# A nanobody against the Colwellia DUF2384 domain-containing protein

A tryptophan on a helix anchors this site on the DUF2384 domain-containing protein from Colwellia. All structures and outcomes described here are computed, and none has been measured.

Target sequence: MEKKDISSNYHKLEKCCGEFFDEKEKIYFFPLIASWAGSDRQAVSWFQNEKIPALGGKTGLEICRNNQMNDFLHYIRQIEYGGFS

Starting nanobody: DVQLVESGGGLVQPGGSLRLSCAASGRTYLVKTMGWFRQAPGKAREFVVAINELGMTSDAVSLEGRFTISRDNAKNTVYLQINSLRPEDTAVYYCASTSSNTVTILPSPSGADYWGQGTLVTVSS

Here is the predicted structure of the unmutated complex.
């Protein structure tokens, strides 16, 4: 797995929200969200703008600014595993 | 398996609006990205818009933002709002789904795992 220079490989995500994640979390989160959204840029747009009903109608950015990072990543992991499987 | 059932099609006048629905049932844990295609008479089926479980979207540039997708995960349902309808929007609209949250997979018809039966939209004065 490529894990070196995660910040430079996902520059827009790093600039947008890198302060909220440690290196292990970035290695998991950045590639996953960029892949699902289609690009680093589209992942940033989603993180900043898309309200998440399951998380109280807040965006990923709002959740992280409220220090609720672990709840946010837990939600992402639930989506990755396919819910009730 | 997965069943996709479209509804909301009908006859509308140019300039009007219409809202299509697609409800998924069955093994819905396989339904990650959902989207819409359309097929006009004598033409190839073309991609309209897709949305994944996180609300990330991909849309066809040629539709100029007149088509808006939304999703209710609790109901396993997506909606297609079609505004400023034109006669060239006349087509059978198909719902499709795939087991990947990668929203750019669905724009290819071969990327779809399941298809609905389609709902007819007719735009005429």
């Amino acid at each position: 797995m490529e894990k070196k220079d995660i910040s430079s490989n996902y520059h827009k995500l790093e600039k947008c929200c890198g302060e909220f994640f440690d290196e292990k979390e970035k290695i998991y989160f950045f590639p996953l969200i960029a892949s699902w959204a289609g690009s680093d840029r589209q992942a940033v747009s989603w993180f900043q703008n898309e309200k998440i009903p399951a998380l109280g109608g807040k965006t990923g950015l709002e959740i992280c600014r409220n220090n609720q990072m672990n709840d946010f990543l837990h939600y992402i992991r639930q989506i990755e595993y396919g819910g009730f499987s | 398996d997965v069943q996709l059932v479209e509804s909301g099609g009908g006859l509308v006048q140019p300039g009007g609006s219409l809202r299509l629905s697609c409800a998924a049932s069955g093994r819905t844990y396989l339904v990650k990205t959902m989207g819409w295609f359309r097929q006009a008479p004598g033409k190839a089926r073309e991609f309209v818009v897709a949305i994944n479980e996180l609300g990330m979207t991909s849309d066809a540039v040629s539709l100029e933002g007149r088509f808006t997708i939304s999703r209710d995960n609790a109901k396993n349902t997506v909606y297609l709002q079609i505004n400023s309808l034109r006669p060239e929007d006349t087509a059978v609209y198909y719902c499709a789904s795939t087991s990947s949250n990668t929203v750019t997979i669905l724009p290819s018809p071969s990327g779809a795992d399941y298809w609905g039966q389609g709902t007819l939209v007719t735009v005429s004065s």

Numbering is sequential along each chain and follows no antibody scheme. The starting binder meets that tryptophan, target Trp36, with Leu54 and Met56 from CDR2 and Asn101 and Val103 from CDR3. Substitutions are always in the binder, and each mutant is built on and compared with the reference, the best design so far.

## The loops around Trp36 and Glu50

The first mutant changes Leu54 to Phe, Gly55 to Asn and Asn101 to Arg. Leu54 lies against target Trp36, Trp46 and Ile79, Gly55 grazes Trp46 and Glu50, and Asn101 rests on Trp36. It ranks far worse. No reliable pose emerges, so the loss cannot be traced to one substitution.

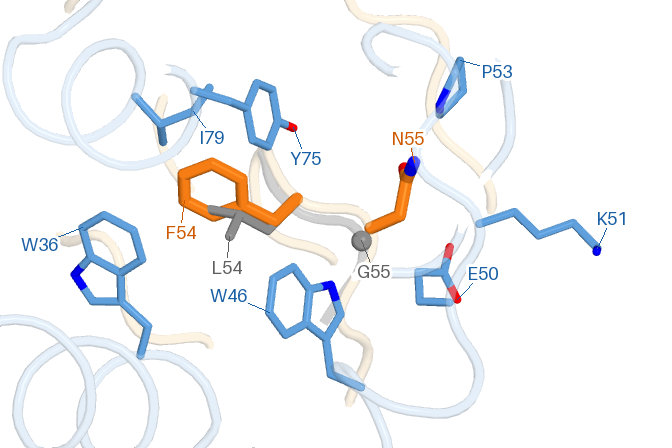
Leu54 to Phe and Gly55 to Asn are overlaid on the reference pose near target Trp36, Trp46 and Glu50, with old side chains gray, new ones orange and target residues blue. The close-ups each come from a single predicted structure, whose polar contacts are dashed; the text follows the consensus of the predictions, so the two can differ.

Gly55 to Arg comes with Thr102 to Arg in CDR3. The glycine skims target Trp46 and Glu50, and the threonine skims Ser35 and Trp36. Predicted affinity rises, and this becomes the reference. Arg55 lies along target Glu50 and forms a salt bridge with it, while Arg102 hydrogen-bonds to Ser35. The long side chains probably help by reaching polar partners, though either could account for the gain.

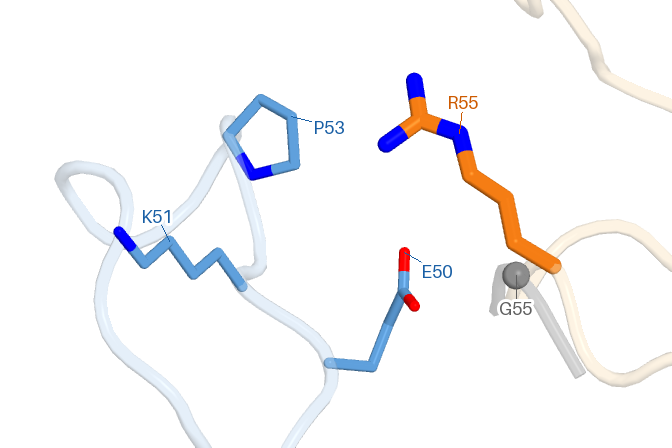
Gly55 to Arg is shown beside target Glu50, Lys51 and Pro53.

## The periphery and the Trp46 pocket

Tyr29 to Leu, Asn52 to Asp and Thr104 to Ser span all three CDRs. Tyr29 has no lasting target contact, while Asn52 brushes target Trp36 and Thr104 brushes Gly38. The mutant is predicted to bind far worse and cannot be placed with confidence. Such light contacts do not explain the loss.

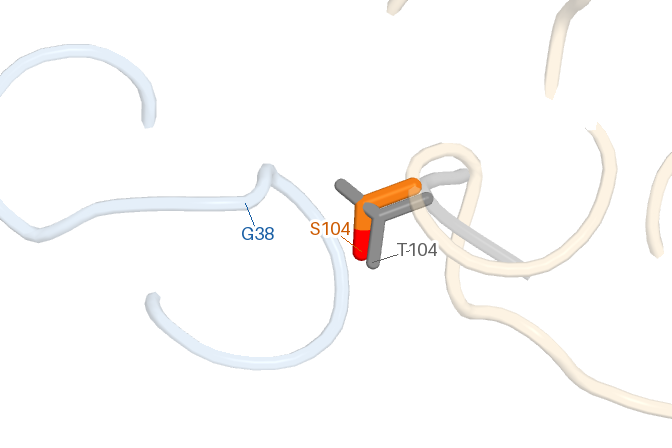
Thr104 to Ser is overlaid on the reference pose near target Gly38.

Leu54 to Asn, alone, alters the residue in the pocket formed by target Trp36, Trp46 and Ile79. Predicted affinity falls sharply, leaving no dependable pose. Asparagine is close to leucine in size, so polarity is the likely cause: its amide would give up water for largely nonpolar surroundings.

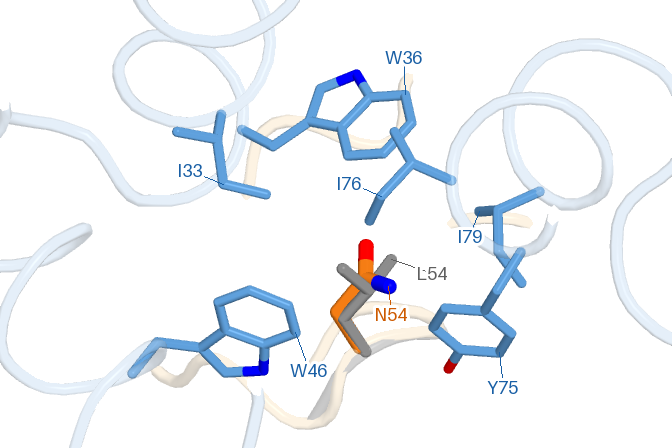
Leu54 to Asn is overlaid on the reference pose among target Trp36, Trp46 and Ile79.

## The surface from Trp36 to Ile79

Glu53 to Leu, Arg55 to Gly and Asn101 to Leu replace residues that touch target Gly83, Glu50 and Trp36, respectively. The mutant ranks about the same, and the reference stays. Leu53 meets target Ile79, Leu101 spans Trp36 and Ile79, Leu54 gains Tyr75, and Arg102 settles against Trp36. The salt bridge is gone, and its loss may cancel the added nonpolar packing.

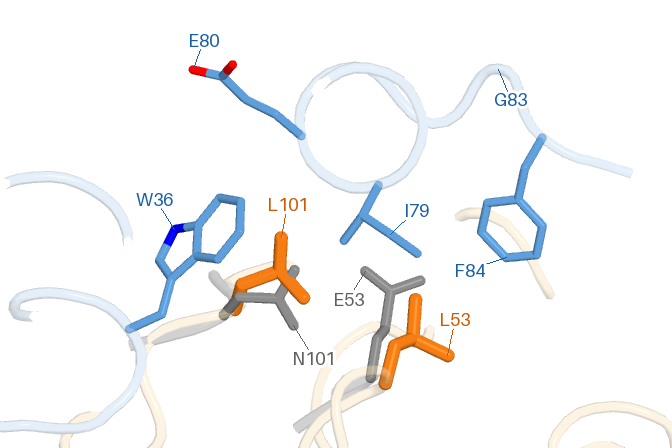
Asn101 to Leu and Glu53 to Leu appear with target Trp36, Ile79 and Gly83.

Another mutant combines Tyr29 to Glu, Ser100 to Thr and Asn101 to Met. Of the old residues, only Asn101 steadily touches the target, at Trp36. Predicted affinity increases, and all three substitutions carry forward. Met101 reaches both Trp36 and Ile79, while Glu29 and Thr100 make no steady contact. Binder Lys32 now hydrogen-bonds to the backbone of target Ile79, Glu53 leans on Ile79, and Leu54 reaches Tyr75. A flexible, nonpolar methionine plausibly suits this surface, although its effect is not isolated.

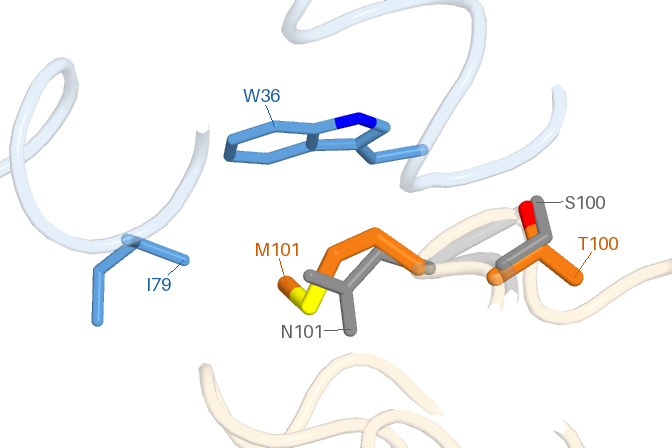
Asn101 to Met and Ser100 to Thr are shown with target Trp36 and Ile79.

Leu54 to Ile is paired with Met56 to Leu. Leu54 contacts target Trp36, Trp46, Tyr75 and Ile79, and Met56 contacts Ile33, Trp36, Ala37 and Trp46. The pair is predicted to bind far worse. Ile54 misses Tyr75, Leu56 misses Ile33, and binder Lys32 loses its hydrogen bond, though Arg102 gains packing on Trp36. Both replacements are hydrophobic, which suggests that shape and reach also matter.

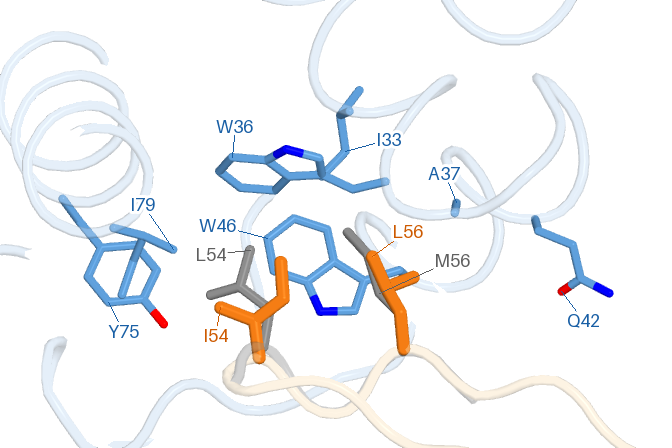
Leu54 to Ile and Met56 to Leu appear among target Ile33, Trp36, Trp46 and Tyr75.

Asn52 to Phe and Met101 to Phe put rings where asparagine grazes target Trp36 and methionine covers Trp36 and Ile79. The mutant ranks far worse and has no trustworthy pose. Crowding around Trp36 by either ring is a possible cause.

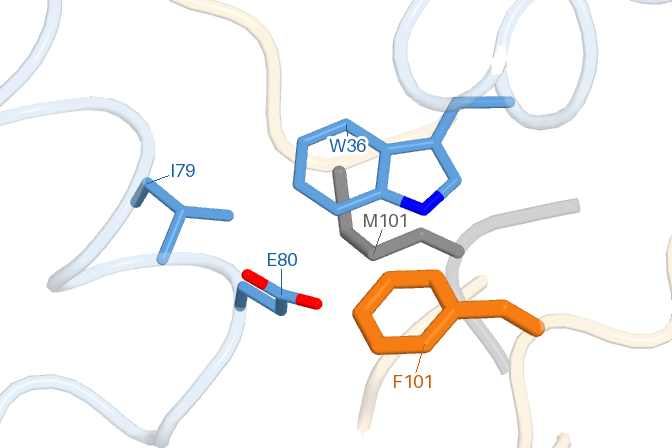
Met101 to Phe is overlaid on the reference pose near target Trp36, Ile79 and Glu80.

## CDR3 beyond the contact surface

Pro107 to Asn changes a residue with no persistent target contact. This mutant is predicted to bind better and becomes the reference. Asn107 makes no steady contact either, and binder Glu53 loosens its packing on target Ile79, so contacts do not explain the gain. Removing proline's backbone constraint may let the loop settle differently.

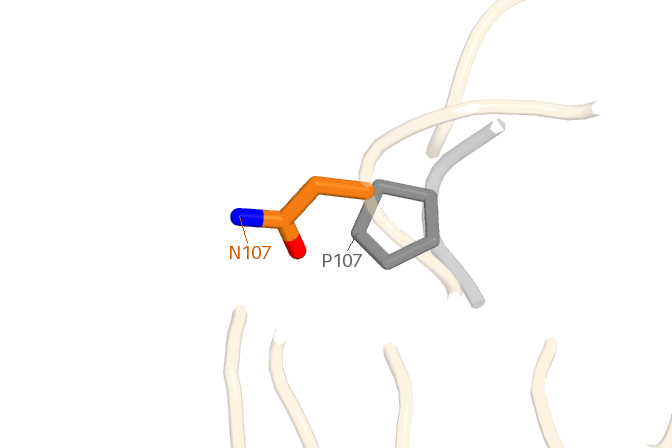
Pro107 to Asn is shown with no target residue near enough to draw.

## The CDR2 core and the Gln42 edge

Leu54 to Trp, Thr57 to Glu and Arg102 to Lys come together. Leu54 occupies the pocket, Thr57 skims target Gln42, and Arg102 by now only brushes Ser35 and Trp36. Predicted affinity decreases steeply, and the pose is uncertain. Tryptophan may be too large for the pocket, but the other substitutions could contribute.

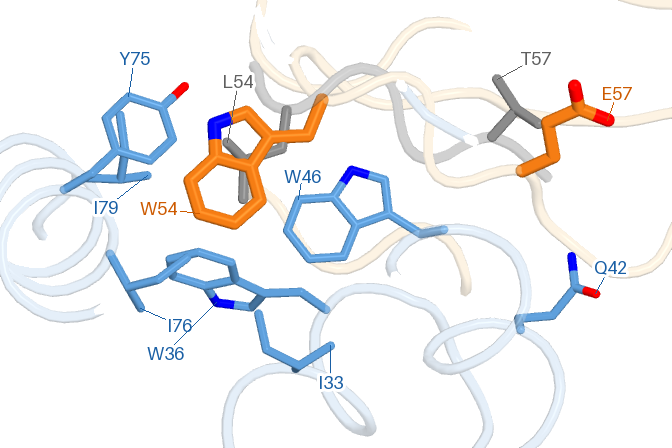
Leu54 to Trp and Thr57 to Glu appear with target Trp36, Gln42 and Trp46.

Thr57 to Leu, alone, changes the residue that lightly touches target Gln42. It ranks worse. Leu57 only grazes Ala37 and Gln42, so it probably adds nonpolar surface with little to cover it. Binder Asp59 gains a salt bridge to target Arg41 and a hydrogen bond to Gln42, without a net benefit.

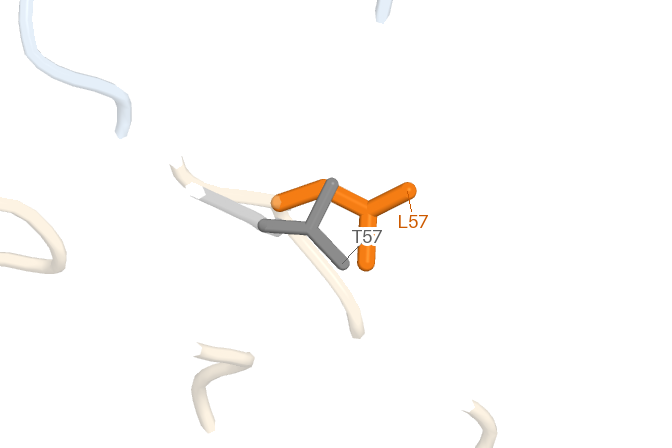
Thr57 to Leu is shown without target residues, none being close enough to draw.

Leu54 to Phe and Met56 to Tyr replace the two aliphatic residues lying against both target Trp36 and Trp46. The mutant is predicted to bind far worse, with no reliable placement. There may be too little room for two rigid rings side by side.

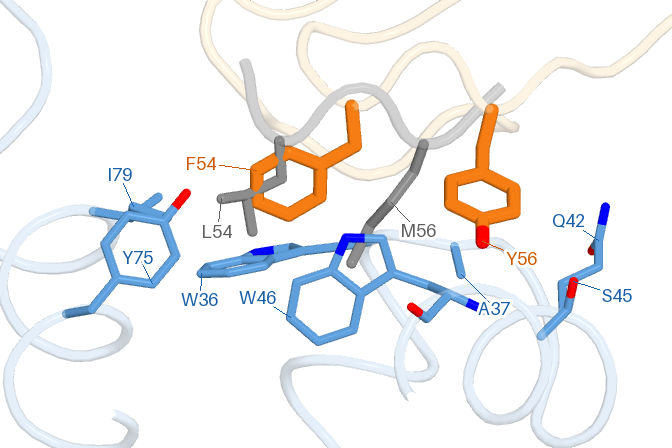
Leu54 to Phe and Met56 to Tyr appear near target Trp36, Ala37 and Trp46.

Asn52 to Ile, Glu53 to Gln and Leu54 to Asn rewrite a stretch of CDR2. Asn52 brushes target Trp36, Glu53 brushes Ile79, and Leu54 fills the pocket. Predicted affinity falls a long way, and no convincing pose is found. Asn54 causes a large loss on its own, so this says little about its neighbors.

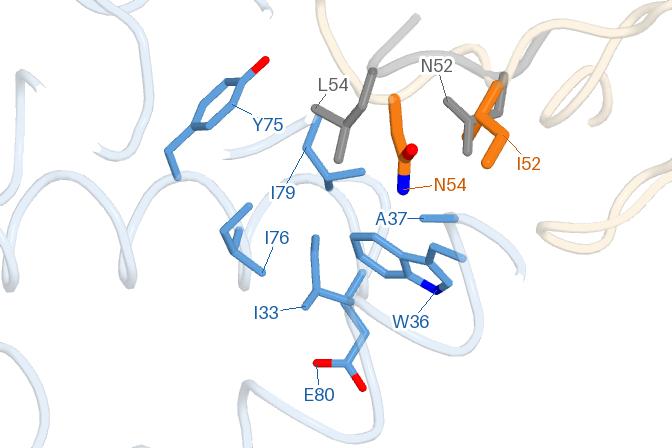
Leu54 to Asn and Asn52 to Ile are overlaid on the reference pose near target Trp36, Tyr75 and Ile79.

Thr57 to Gln and Arg102 to Ser alter light contacts, the former with target Gln42 and the latter with Ser35 and Trp36. Predicted affinity decreases. Gln57 just reaches Ala37 and Gln42, Ser102 hydrogen-bonds to the Ser35 backbone, and binder Asp59 pairs with target Arg41. These contacts do not account for the decline, although exposed polar bonds often add little because water competes for them.

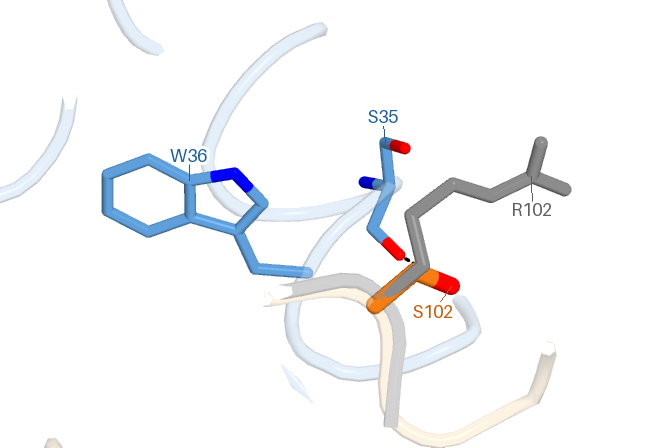
Arg102 to Ser is shown beside target Ser35 and Trp36.

## The pocket walls at Tyr75 and Ile79

Leu54 to Phe now comes alone, replacing leucine's contacts with target Trp36, Trp46, Tyr75 and Ile79. The mutant is predicted to bind worse. Phe54 keeps those partners and the backbone hydrogen bond to Trp46 while adding Ile33 and Ile76, and binder Asn52 bonds to the Trp36 backbone. The ring touches more of the target, but perhaps fits only with strain.

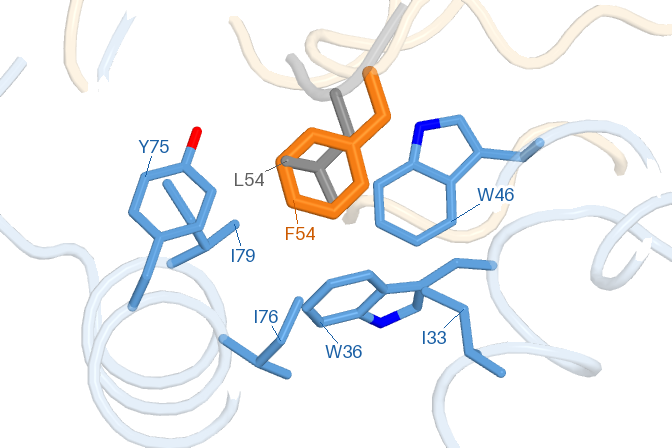
Leu54 to Phe appears among target Ile33, Trp36, Trp46, Tyr75, Ile76 and Ile79.

Leu54 to Ala, Arg55 to Gln and Met101 to Ala shorten the pocket residue, the partner of target Glu50 and the residue spanning Trp36 and Ile79. The mutant ranks far worse. Ala54 retains the tryptophans but loses Tyr75 and Ile79, and Ala101 keeps only Trp36. Gln55 rests on target Glu50 and Pro53 without a salt bridge, while binder Glu53 regains Ile79. Lost packing and lost charge pairing may both contribute.

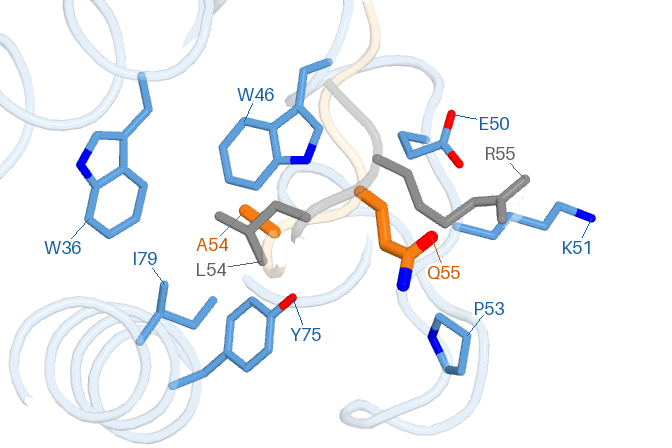
Leu54 to Ala and Arg55 to Gln are shown with target Trp46, Glu50, Pro53 and Tyr75.

Asn52 to Arg, Leu54 to Glu and Arg102 to Ile change the pocket leucine and two residues that skim target Trp36, with Arg102 also near Ser35. Predicted affinity falls greatly, and the binder has no dependable pose. Burying a carboxylate in the nonpolar pocket is a likely penalty, though it is not tested alone.

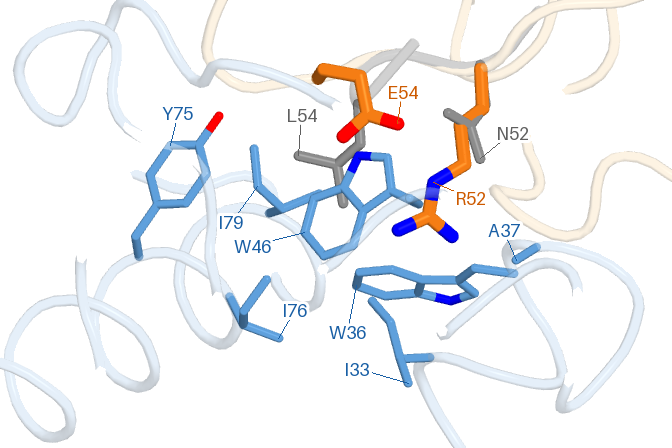
Leu54 to Glu and Asn52 to Arg are overlaid on the reference pose near target Trp36, Trp46 and Ile79.

## The whole interface

The best design is the reference established by Pro107 to Asn, which also carries Tyr29 to Glu, Gly55 to Arg, Ser100 to Thr, Asn101 to Met and Thr102 to Arg. It ranks far better than the start, and its interface is modelled with confidence.

Final nanobody: DVQLVESGGGLVQPGGSLRLSCAASGRTELVKTMGWFRQAPGKAREFVVAINELRMTSDAVSLEGRFTISRDNAKNTVYLQINSLRPEDTAVYYCASTSTMRVTILNSPSGADYWGQGTLVTVSS

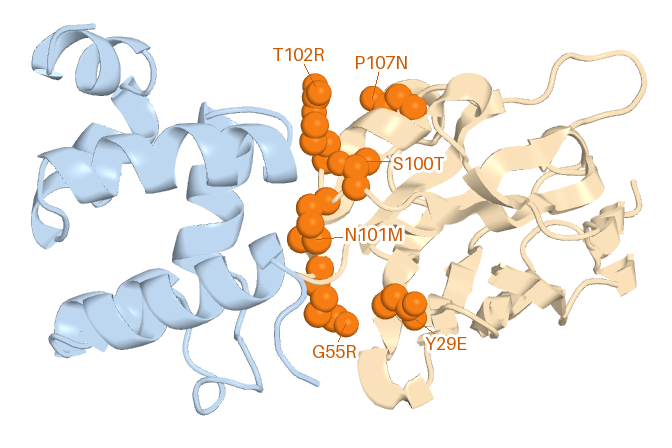
The final complex shows the target in pale blue and the binder in pale orange, with side chains that differ from the start as orange spheres.

The predictions favor a closely fitted, nonaromatic hydrophobic core on the binder. Leu54 sits among target Trp36, Trp46, Tyr75 and Ile79, Met56 reaches across the tryptophans to Ile33 and Ala37, and Met101 spans Trp36 and Ile79. Backbone hydrogen bonds from binder Leu54 to target Trp46 and from Val103 to Trp36 accompany this packing. At the rim, the favored designs offer target Glu50 a long, positive side chain, Arg55, and away from the interface asparagine is preferred to proline at binder position 107.

The predictions disfavor a polar or aromatic residue at position 54, and every mutant that replaces this leucine ranks lower. Replacing Asn52, Met56 or Met101 also fares poorly, though only combinations test those positions. Larger side chains at position 57 bring no predicted benefit, even when new polar contacts appear nearby.